# Side-chain swaps in an antibody Fv against a DUF3081 protein

The starting design was an antibody Fv, modelled against a helix and neighbouring strands and loops of a DUF3081 family protein from Neptunomonas. Every structure and binding outcome here was computed rather than measured.

Target: MDHKLDIQTALQAFFKITQHGEKIGDDYVLDGIRANSSIDGYTVTLKDNNVEVSIFFHNKYSVETSSRGHFNQFLDTLSLINKKDYE

Starting design: VH: EVQLVQSGAEVKKPGESLKISCKGSGYTFTDYAIGWVRQMPGKGLEWMGVIIPRFDYIRYSPSFQGQVTISADKSISTAYLQWSSLKASDTAMYYCARGNLFEPLENLFGKLEVWGKGTTVTVSS VL: QSVLTQPPSASGTPGQRVTISCSGSSSDDIGDFVYWYQQLPGTAPKLFIYRNNERPSGVPDRFSGSKSGTSASLAISGLRSEDEADYYCAAYDSSLNAAVFGTGTKVTVL

Predicted starting complex, target first:
Amino acid sequence: MDHKLDIQTALQAFFKITQHGEKIGDDYVLDGIRANSSIDGYTVTLKDNNVEVSIFFHNKYSVETSSRGHFNQFLDTLSLINKKDYE
Amino acid sequence: EVQLVQSGAEVKKPGESLKISCKGSGYTFTDYAIGWVRQMPGKGLEWMGVIIPRFDYIRYSPSFQGQVTISADKSISTAYLQWSSLKASDTAMYYCARGNLFEPLENLFGKLEVWGKGTTVTVSS
Amino acid sequence: QSVLTQPPSASGTPGQRVTISCSGSSSDDIGDFVYWYQQLPGTAPKLFIYRNNERPSGVPDRFSGSKSGTSASLAISGLRSEDEADYYCAAYDSSLNAAVFGTGTKVTVL
């Protein structure tokens, strides 16, 4: 079974990371998550040390992860980012 | 085909309320942002603000904060711009434009790929 | 507040190269990317350049953009009569958390 991603949660986290995160080169970094988008604007990437998620046009996605446990932690981090109030 | 269909021209008097609309068609409305841009007669473009319907997120330019209300109804793929009390200085063309949600915030606000044809608002006594 | 300053006008004859500048003030915190819009008389603006130098599909390659520091430039090579329009730069201003349009440049083809 492929790892399931809630695209709504992931895109909301991408938005918050690009709003509140530190820009480092072409990346935005917030709370251990690194966010990037492709030059053409059709691919969003979110990653940490263990997990990389890519979201594509038409609500398609891919997940690269070292383990299910690391992926679950990654999802928990995205959910916390979405809940946290950044000044 | 992707379109933003704006409501028709308005002729109003100072003090009247107004709500103009921007209907998205040919795409999934909640996958994009809608920005609003004012152009006063003979003047340049002014960014008014943006709504991201998927997140119920609204951001105004400081010049327009408290002057207008931006909203959306996702069920009919429509964004709105409204005034509670029009002034003569609100006479302008108002455009809606679509931004790609897969952009970083910096690009989202400034990269407006699809534009409506505009709604002319005339406010005179 | 932030202003992206453009020359009010620019002109050329058919075939010439026309360049339009777009400058932030030293106090502006303009983001890394500048966008350019063409507005033909009586029509809505159209995106011509994004991310400083990228062209959307359908925009002729004689339009090019560049950015250096707080200054950006749109160049039109091989100027044609249909290029007569108003041109606006735009950028994100982090101090406002908002987009800002430039003051606009009317390009006239002589």

Numbering runs sequentially along each chain. Heavy-chain CDR-H2 lay against the target helix around Q8 and F15, while CDR-H3 reached from that helix to the strand carrying F57. Heavy-chain E106 and light-chain D32 formed salt bridges with target K23, and CDR-L2 met target I39. Each trial was compared with the best design so far, called the working design.

## Trial 1: heavy-chain L105H

L105, in CDR-H3, rested on target F15, T18 and Q19, with a backbone hydrogen bond to T18. With histidine swapped in, predicted binding went down. No reliable pose emerged to show why, and leucine stayed.

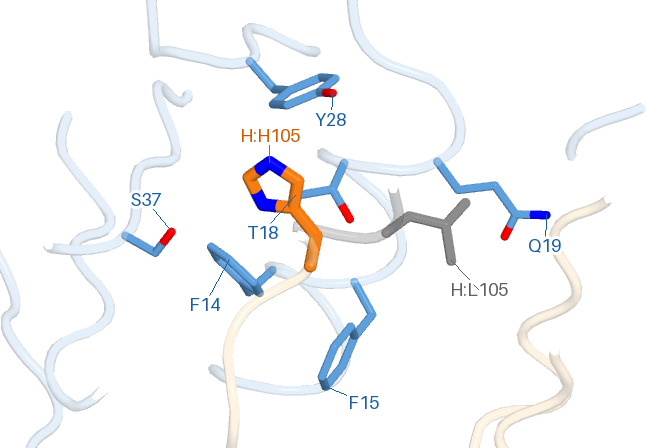
Heavy-chain L105H near target F15, T18 and Q19, with the old side chain gray, the new one orange and target residues blue. Only one of the repeated predictions is pictured each time, with dashes for its possible hydrogen bonds; the discussion ignores those that don't recur across predictions.

## Trial 2: light-chain R51S

R51, in CDR-L2, touched target I39 and hydrogen-bonded to S37 and the S38 backbone. As long as serine was included, the binder was predicted to underperform the working design. Its placement was uncertain, but serine may have been too short to reach that loop.

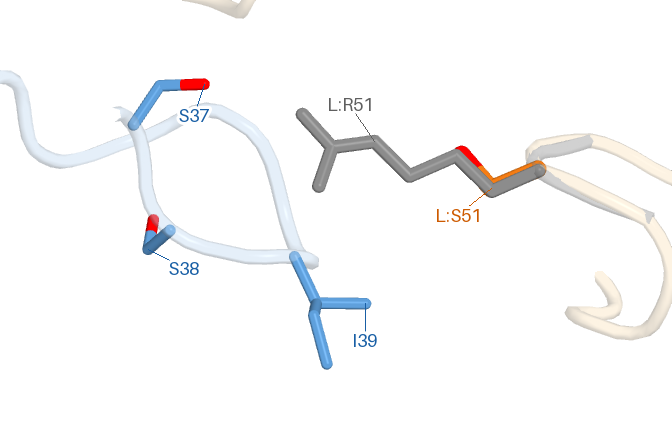
Light-chain R51S overlaid on the earlier pose, near target S37, S38 and I39.

## Trial 3: heavy-chain L101I

L101, in CDR-H3, only grazed target F14. Isoleucine improved predicted binding and was kept. It brushed target L11 and F14, while light-chain R51 lost its bond to S38. These contacts hardly explain the gain; branching nearer the backbone perhaps steadied the loop.

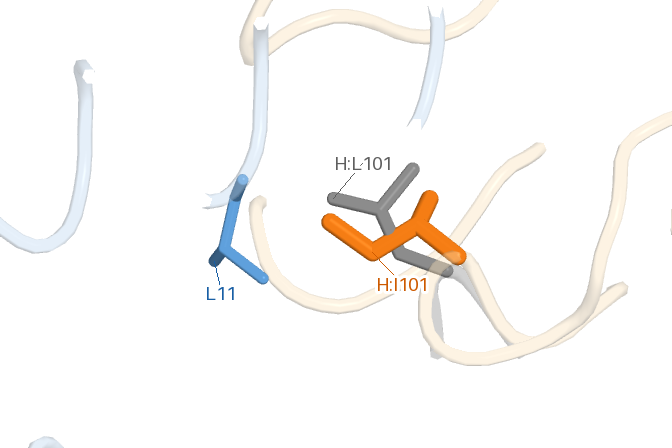
Heavy-chain L101I beside target L11.

## Trial 4: heavy-chain F102D

F102, in CDR-H3, nestled among target L11, Y42, V44, I55, F56 and F57, its backbone bonded to S37. When aspartate replaced it, predicted binding fell sharply. The model could not place the variant confidently. Burying a charge in this hydrophobic pocket was probably too costly.

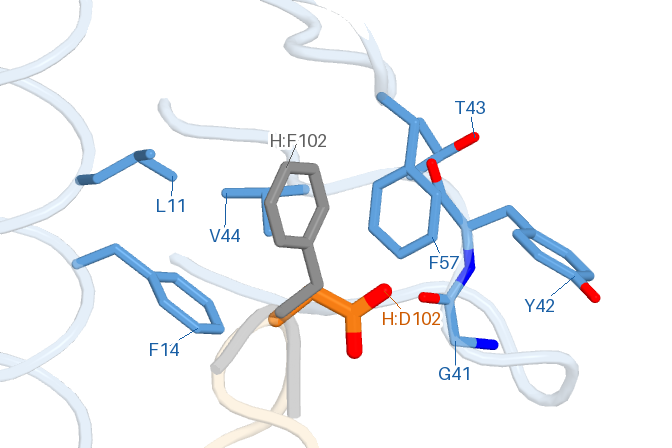
Heavy-chain F102D overlaid on the earlier pose, near target L11, Y42, V44 and F57.

## Trial 5: heavy-chain P104S

P104, also in CDR-H3, sat against target T18 and Y28. With serine there, the binder was predicted to fall far behind the working design. No dependable pose resulted. Proline offers both a nonpolar ring and a restrained backbone, and either may have mattered.

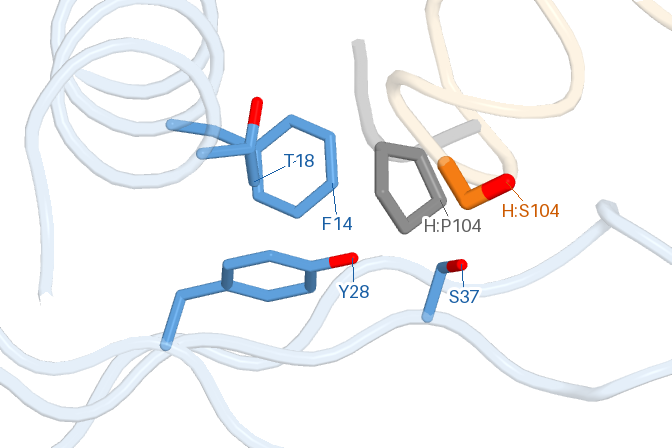
Heavy-chain P104S overlaid on the earlier pose, near target T18 and Y28.

## Trial 6: heavy-chain L105H

With I101 present, L105 touched target F15 and Q19 and kept its backbone bond to T18. This time histidine improved predicted binding and joined the working design.

It retained those contacts and packed against T18, while heavy-chain F102 gained target T43 and heavy-chain L108 gained F15. A small polar ring plausibly suited this mixed aromatic and polar patch. Only L101I separated this trial from the first, so the reversal reflected either that background or variability in the predictions.

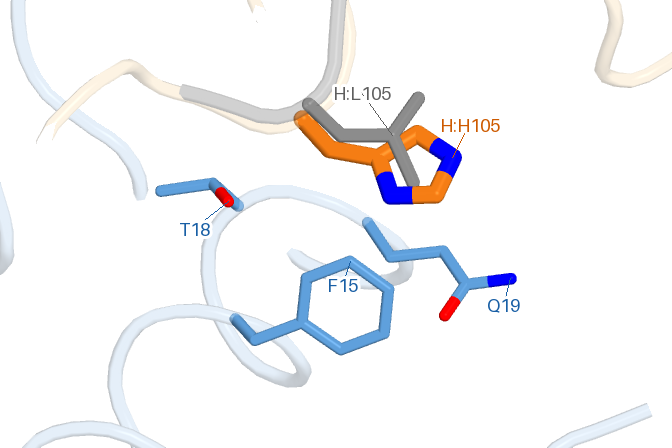
Heavy-chain L105H beside target F15, T18 and Q19.

## Trial 7: heavy-chain F102G

F102 filled its target pocket, now including T43. On swapping to glycine, predicted binding dropped steeply. There was no trustworthy pose, but removing the side chain presumably left the pocket empty.

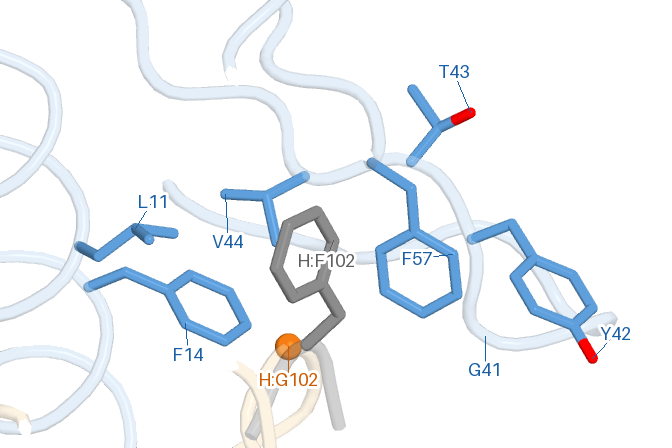
Heavy-chain F102G overlaid on the earlier pose, near target L11, V44 and F57.

## Trial 8: light-chain R51Y

R51 now touched only target I39. Carrying tyrosine, the binder was predicted to do far worse than the working design. Tyrosine also lay against I39, so the contacts left the loss unexplained.

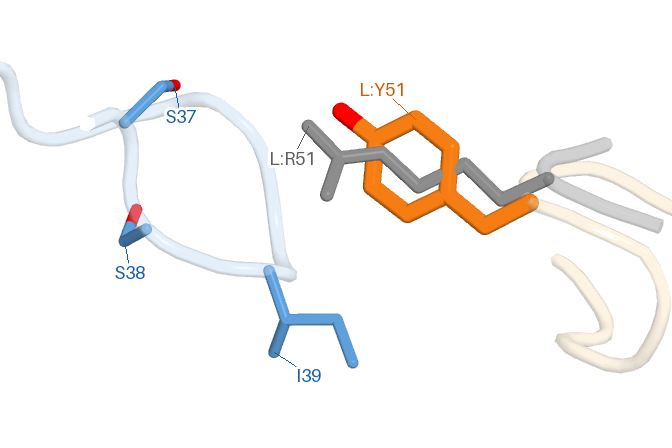
Light-chain R51Y beside target S37, S38 and I39.

## Trial 9: heavy-chain F102Y

F102 occupied the pocket between target L11 and F57. Tyrosine, which adds just a hydroxyl, impaired predicted binding, though less than aspartate or glycine had. It kept target L11, V44, I55, F56 and F57 but lost Y42, T43 and the S37 bond. The hydroxyl probably forced the ring to sit differently.

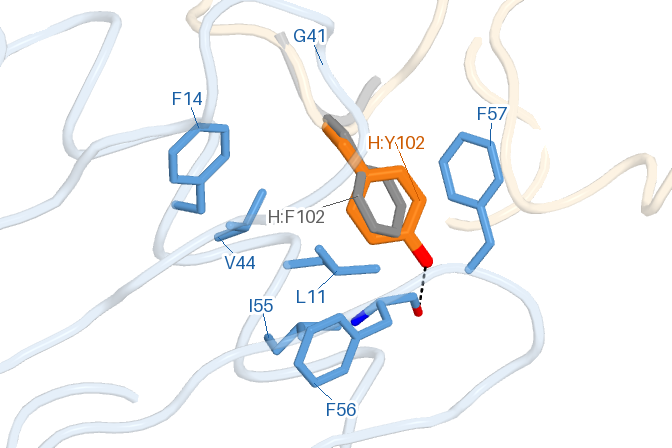
Heavy-chain F102Y among target L11, V44, I55, F56 and F57.

## Trial 10: heavy-chain R54L

R54, in CDR-H2, touched target Q8 and L11, bonding to Q8 through both side chain and backbone. When leucine was swapped in, predicted binding went up, and it was carried forward.

Leucine kept the packing without the hydrogen bonds. In CDR-H1, heavy-chain T28 bonded to target H58, and heavy-chain D31 met F57 and the H58 backbone. Meanwhile, heavy-chain F55 left target L11 and light-chain R51 left I39. A compact nonpolar side chain may have let CDR-H1 settle closer.

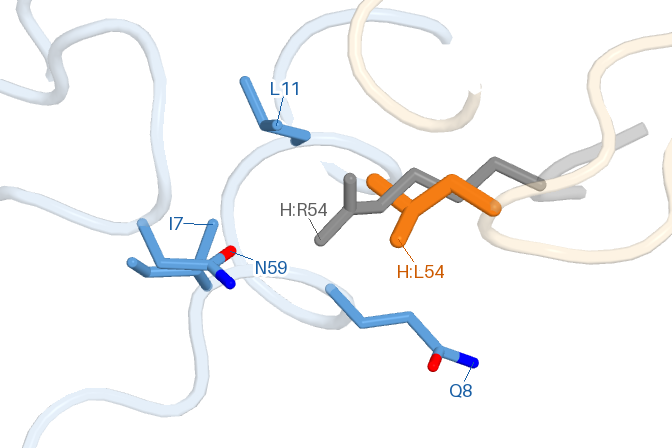
Heavy-chain R54L near target I7, Q8, L11 and N59.

## Trial 11: light-chain D28N

D28, in CDR-L1, had no consistent target contact. With asparagine included, the binder was predicted to track the working design closely, and aspartate stayed. Asparagine made no steady contact either, though light-chain R51 bonded to the target I39 backbone. The charge here apparently mattered little.

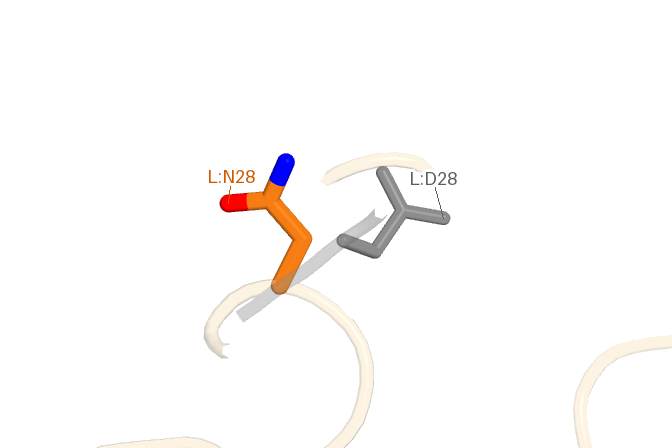
Light-chain D28N, with no target residue close enough to draw.

## Trial 12: heavy-chain H105Y

H105 lay against target F15, T18 and Q19. Tyrosine weakened predicted binding. It preserved the local contacts, and heavy-chain F55 and light-chain R51 regained some, but heavy-chain T28 and D31 lost their hold on target F57 and H58. The larger ring may have tilted the binder.

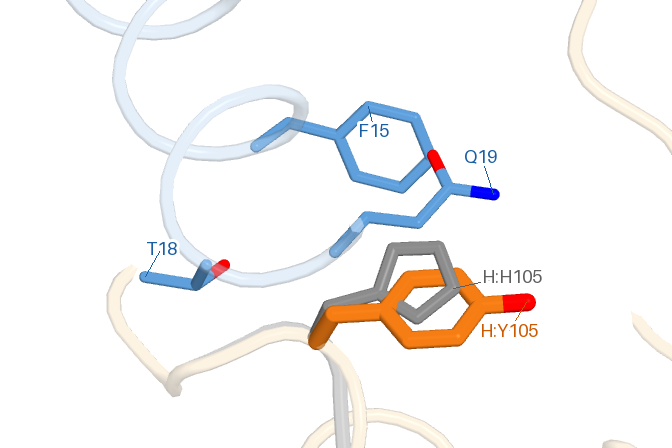
Heavy-chain H105Y beside target F15, T18 and Q19.

## Trial 13: heavy-chain Y57N

Y57, in CDR-H2, packed against target F15. Once asparagine replaced it, predicted binding went down sharply. The pose was unresolved, but a short amide likely could not cover F15 as an aromatic ring had.

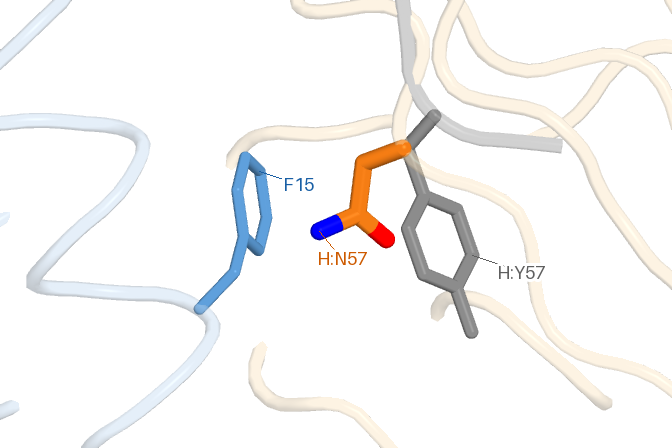
Heavy-chain Y57N beside target F15.

## Trial 14: heavy-chain F102G

F102 still filled its pocket, now in the design carrying L54. With glycine, the binder was again predicted to trail far behind. The pose shifted, glycine kept only the backbone bond to target S37, and heavy-chain T28 lost target H58. The added CDR-H1 contacts apparently could not replace the ring.

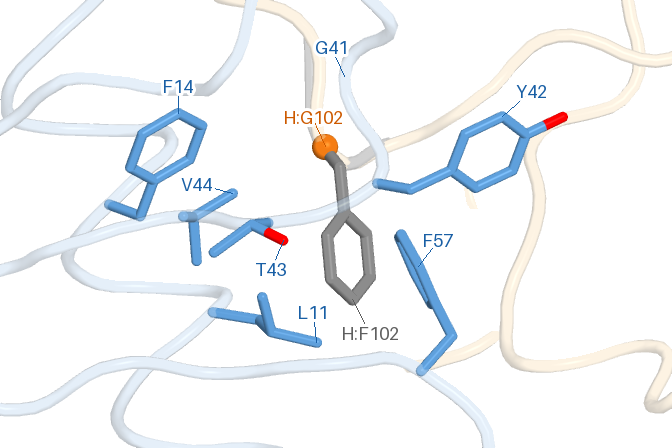
Heavy-chain F102G near target L11, Y42, V44 and F57.

## Trial 15: heavy-chain D31H

D31 touched target F57 and bonded to the H58 backbone. Histidine badly impaired predicted binding. It still touched F57 and bonded to that residue's backbone and to N59, but heavy-chain T28 lost target H58 and heavy-chain N100 lost F57. Its bulk probably displaced interactions worth more than the new bonds.

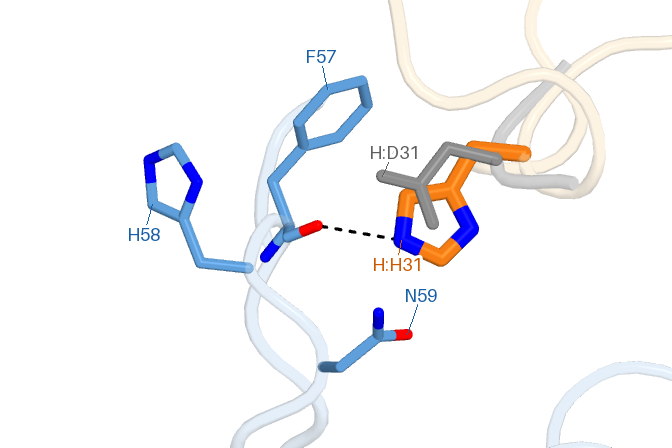
Heavy-chain D31H beside target F57, H58 and N59.

## Trial 16: heavy-chain L54F

L54 rested on target Q8 and L11. With phenylalanine swapped in, predicted binding fell a long way. The ring added target I7, a backbone bond to Q8 returned, and light-chain R51 regained I39. However, heavy-chain T28 and D31 lost their target contacts. Like arginine, it may have been too large to let CDR-H1 approach.

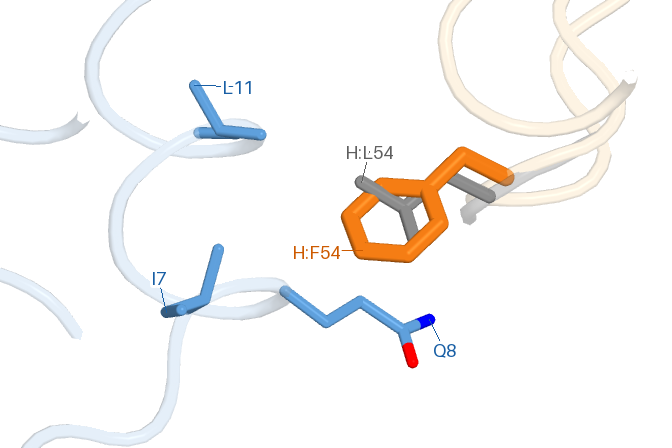
Heavy-chain L54F beside target I7, Q8 and L11.

## Trial 17: heavy-chain P104V

P104 touched target T18, Y28 and S37. As long as valine stood there, the binder was predicted to underperform by a wide margin. Valine kept T18 and Y28 but lost S37, while heavy-chain F102 lost target T43 and heavy-chain E106 lost its bond to Y28. Together with the serine result, this suggested that proline shaped the loop for its neighbours.

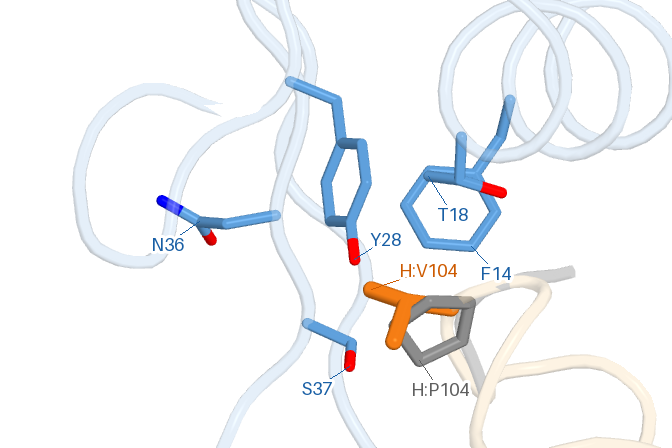
Heavy-chain P104V near target T18, Y28 and S37.

## Trial 18: heavy-chain E113D

E113, at the base of CDR-H3, made no lasting target contact. The shorter aspartate improved predicted binding and was kept. It made no steady contact either, so the interface offered no explanation.

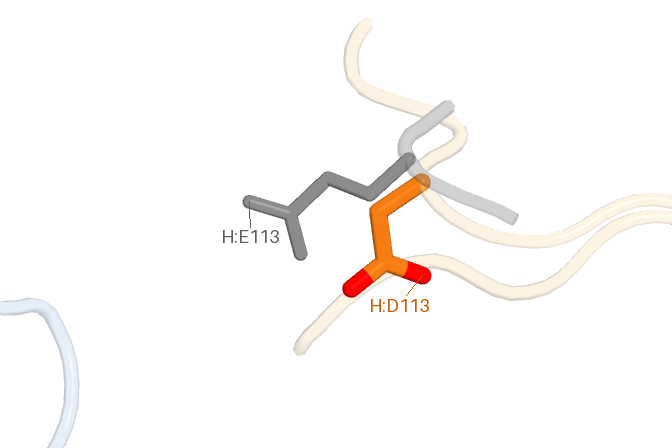
Heavy-chain E113D, with no target residue close enough to draw.

## The best design

The best design carried heavy-chain R54L, L101I, L105H and E113D, with the light chain unchanged. It was predicted to bind far better than the start, with a confidently modelled interface.

Final design: VH: EVQLVQSGAEVKKPGESLKISCKGSGYTFTDYAIGWVRQMPGKGLEWMGVIIPLFDYIRYSPSFQGQVTISADKSISTAYLQWSSLKASDTAMYYCARGNIFEPHENLFGKLDVWGKGTTVTVSS VL: QSVLTQPPSASGTPGQRVTISCSGSSSDDIGDFVYWYQQLPGTAPKLFIYRNNERPSGVPDRFSGSKSGTSASLAISGLRSEDEADYYCAAYDSSLNAAVFGTGTKVTVL

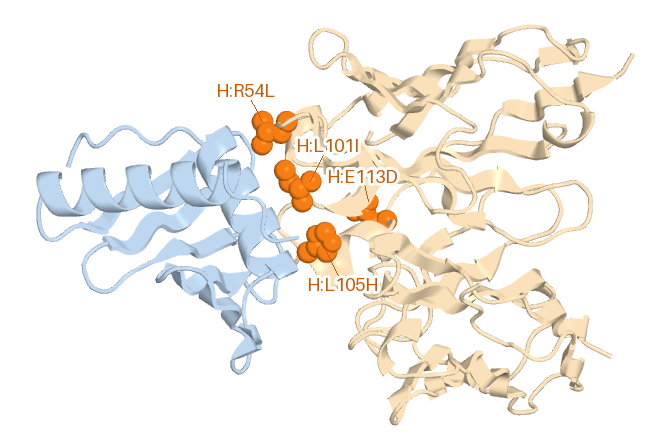
The final complex, with the target pale blue, the binder pale orange and side chains changed from the start as orange spheres.

## What this target wants

The predictions favored phenylalanine at heavy-chain 102, filling the hydrophobic pocket around target L11, V44 and F57, with proline at 104 apparently shaping the loop. Target F15 was best covered by aromatic and nonpolar side chains, including heavy-chain Y57. Histidine at heavy-chain 105 suited the adjoining patch, though only with I101 present.

They also favored compact leucine at heavy-chain 54 and aspartate at 31, which accompanied CDR-H1 contacts with target F57 and H58. Light-chain R51 and heavy-chain D113 were preferred for less clear reasons. The salt bridges to target K23 persisted but were never tested.

The swaps to avoid were those that emptied the pocket, put polar groups into it, or removed heavy-chain P104 or Y57. Larger rings at heavy-chain 31, 54 and 105 were also disfavored, each preserving or adding local contacts while losing others across the interface.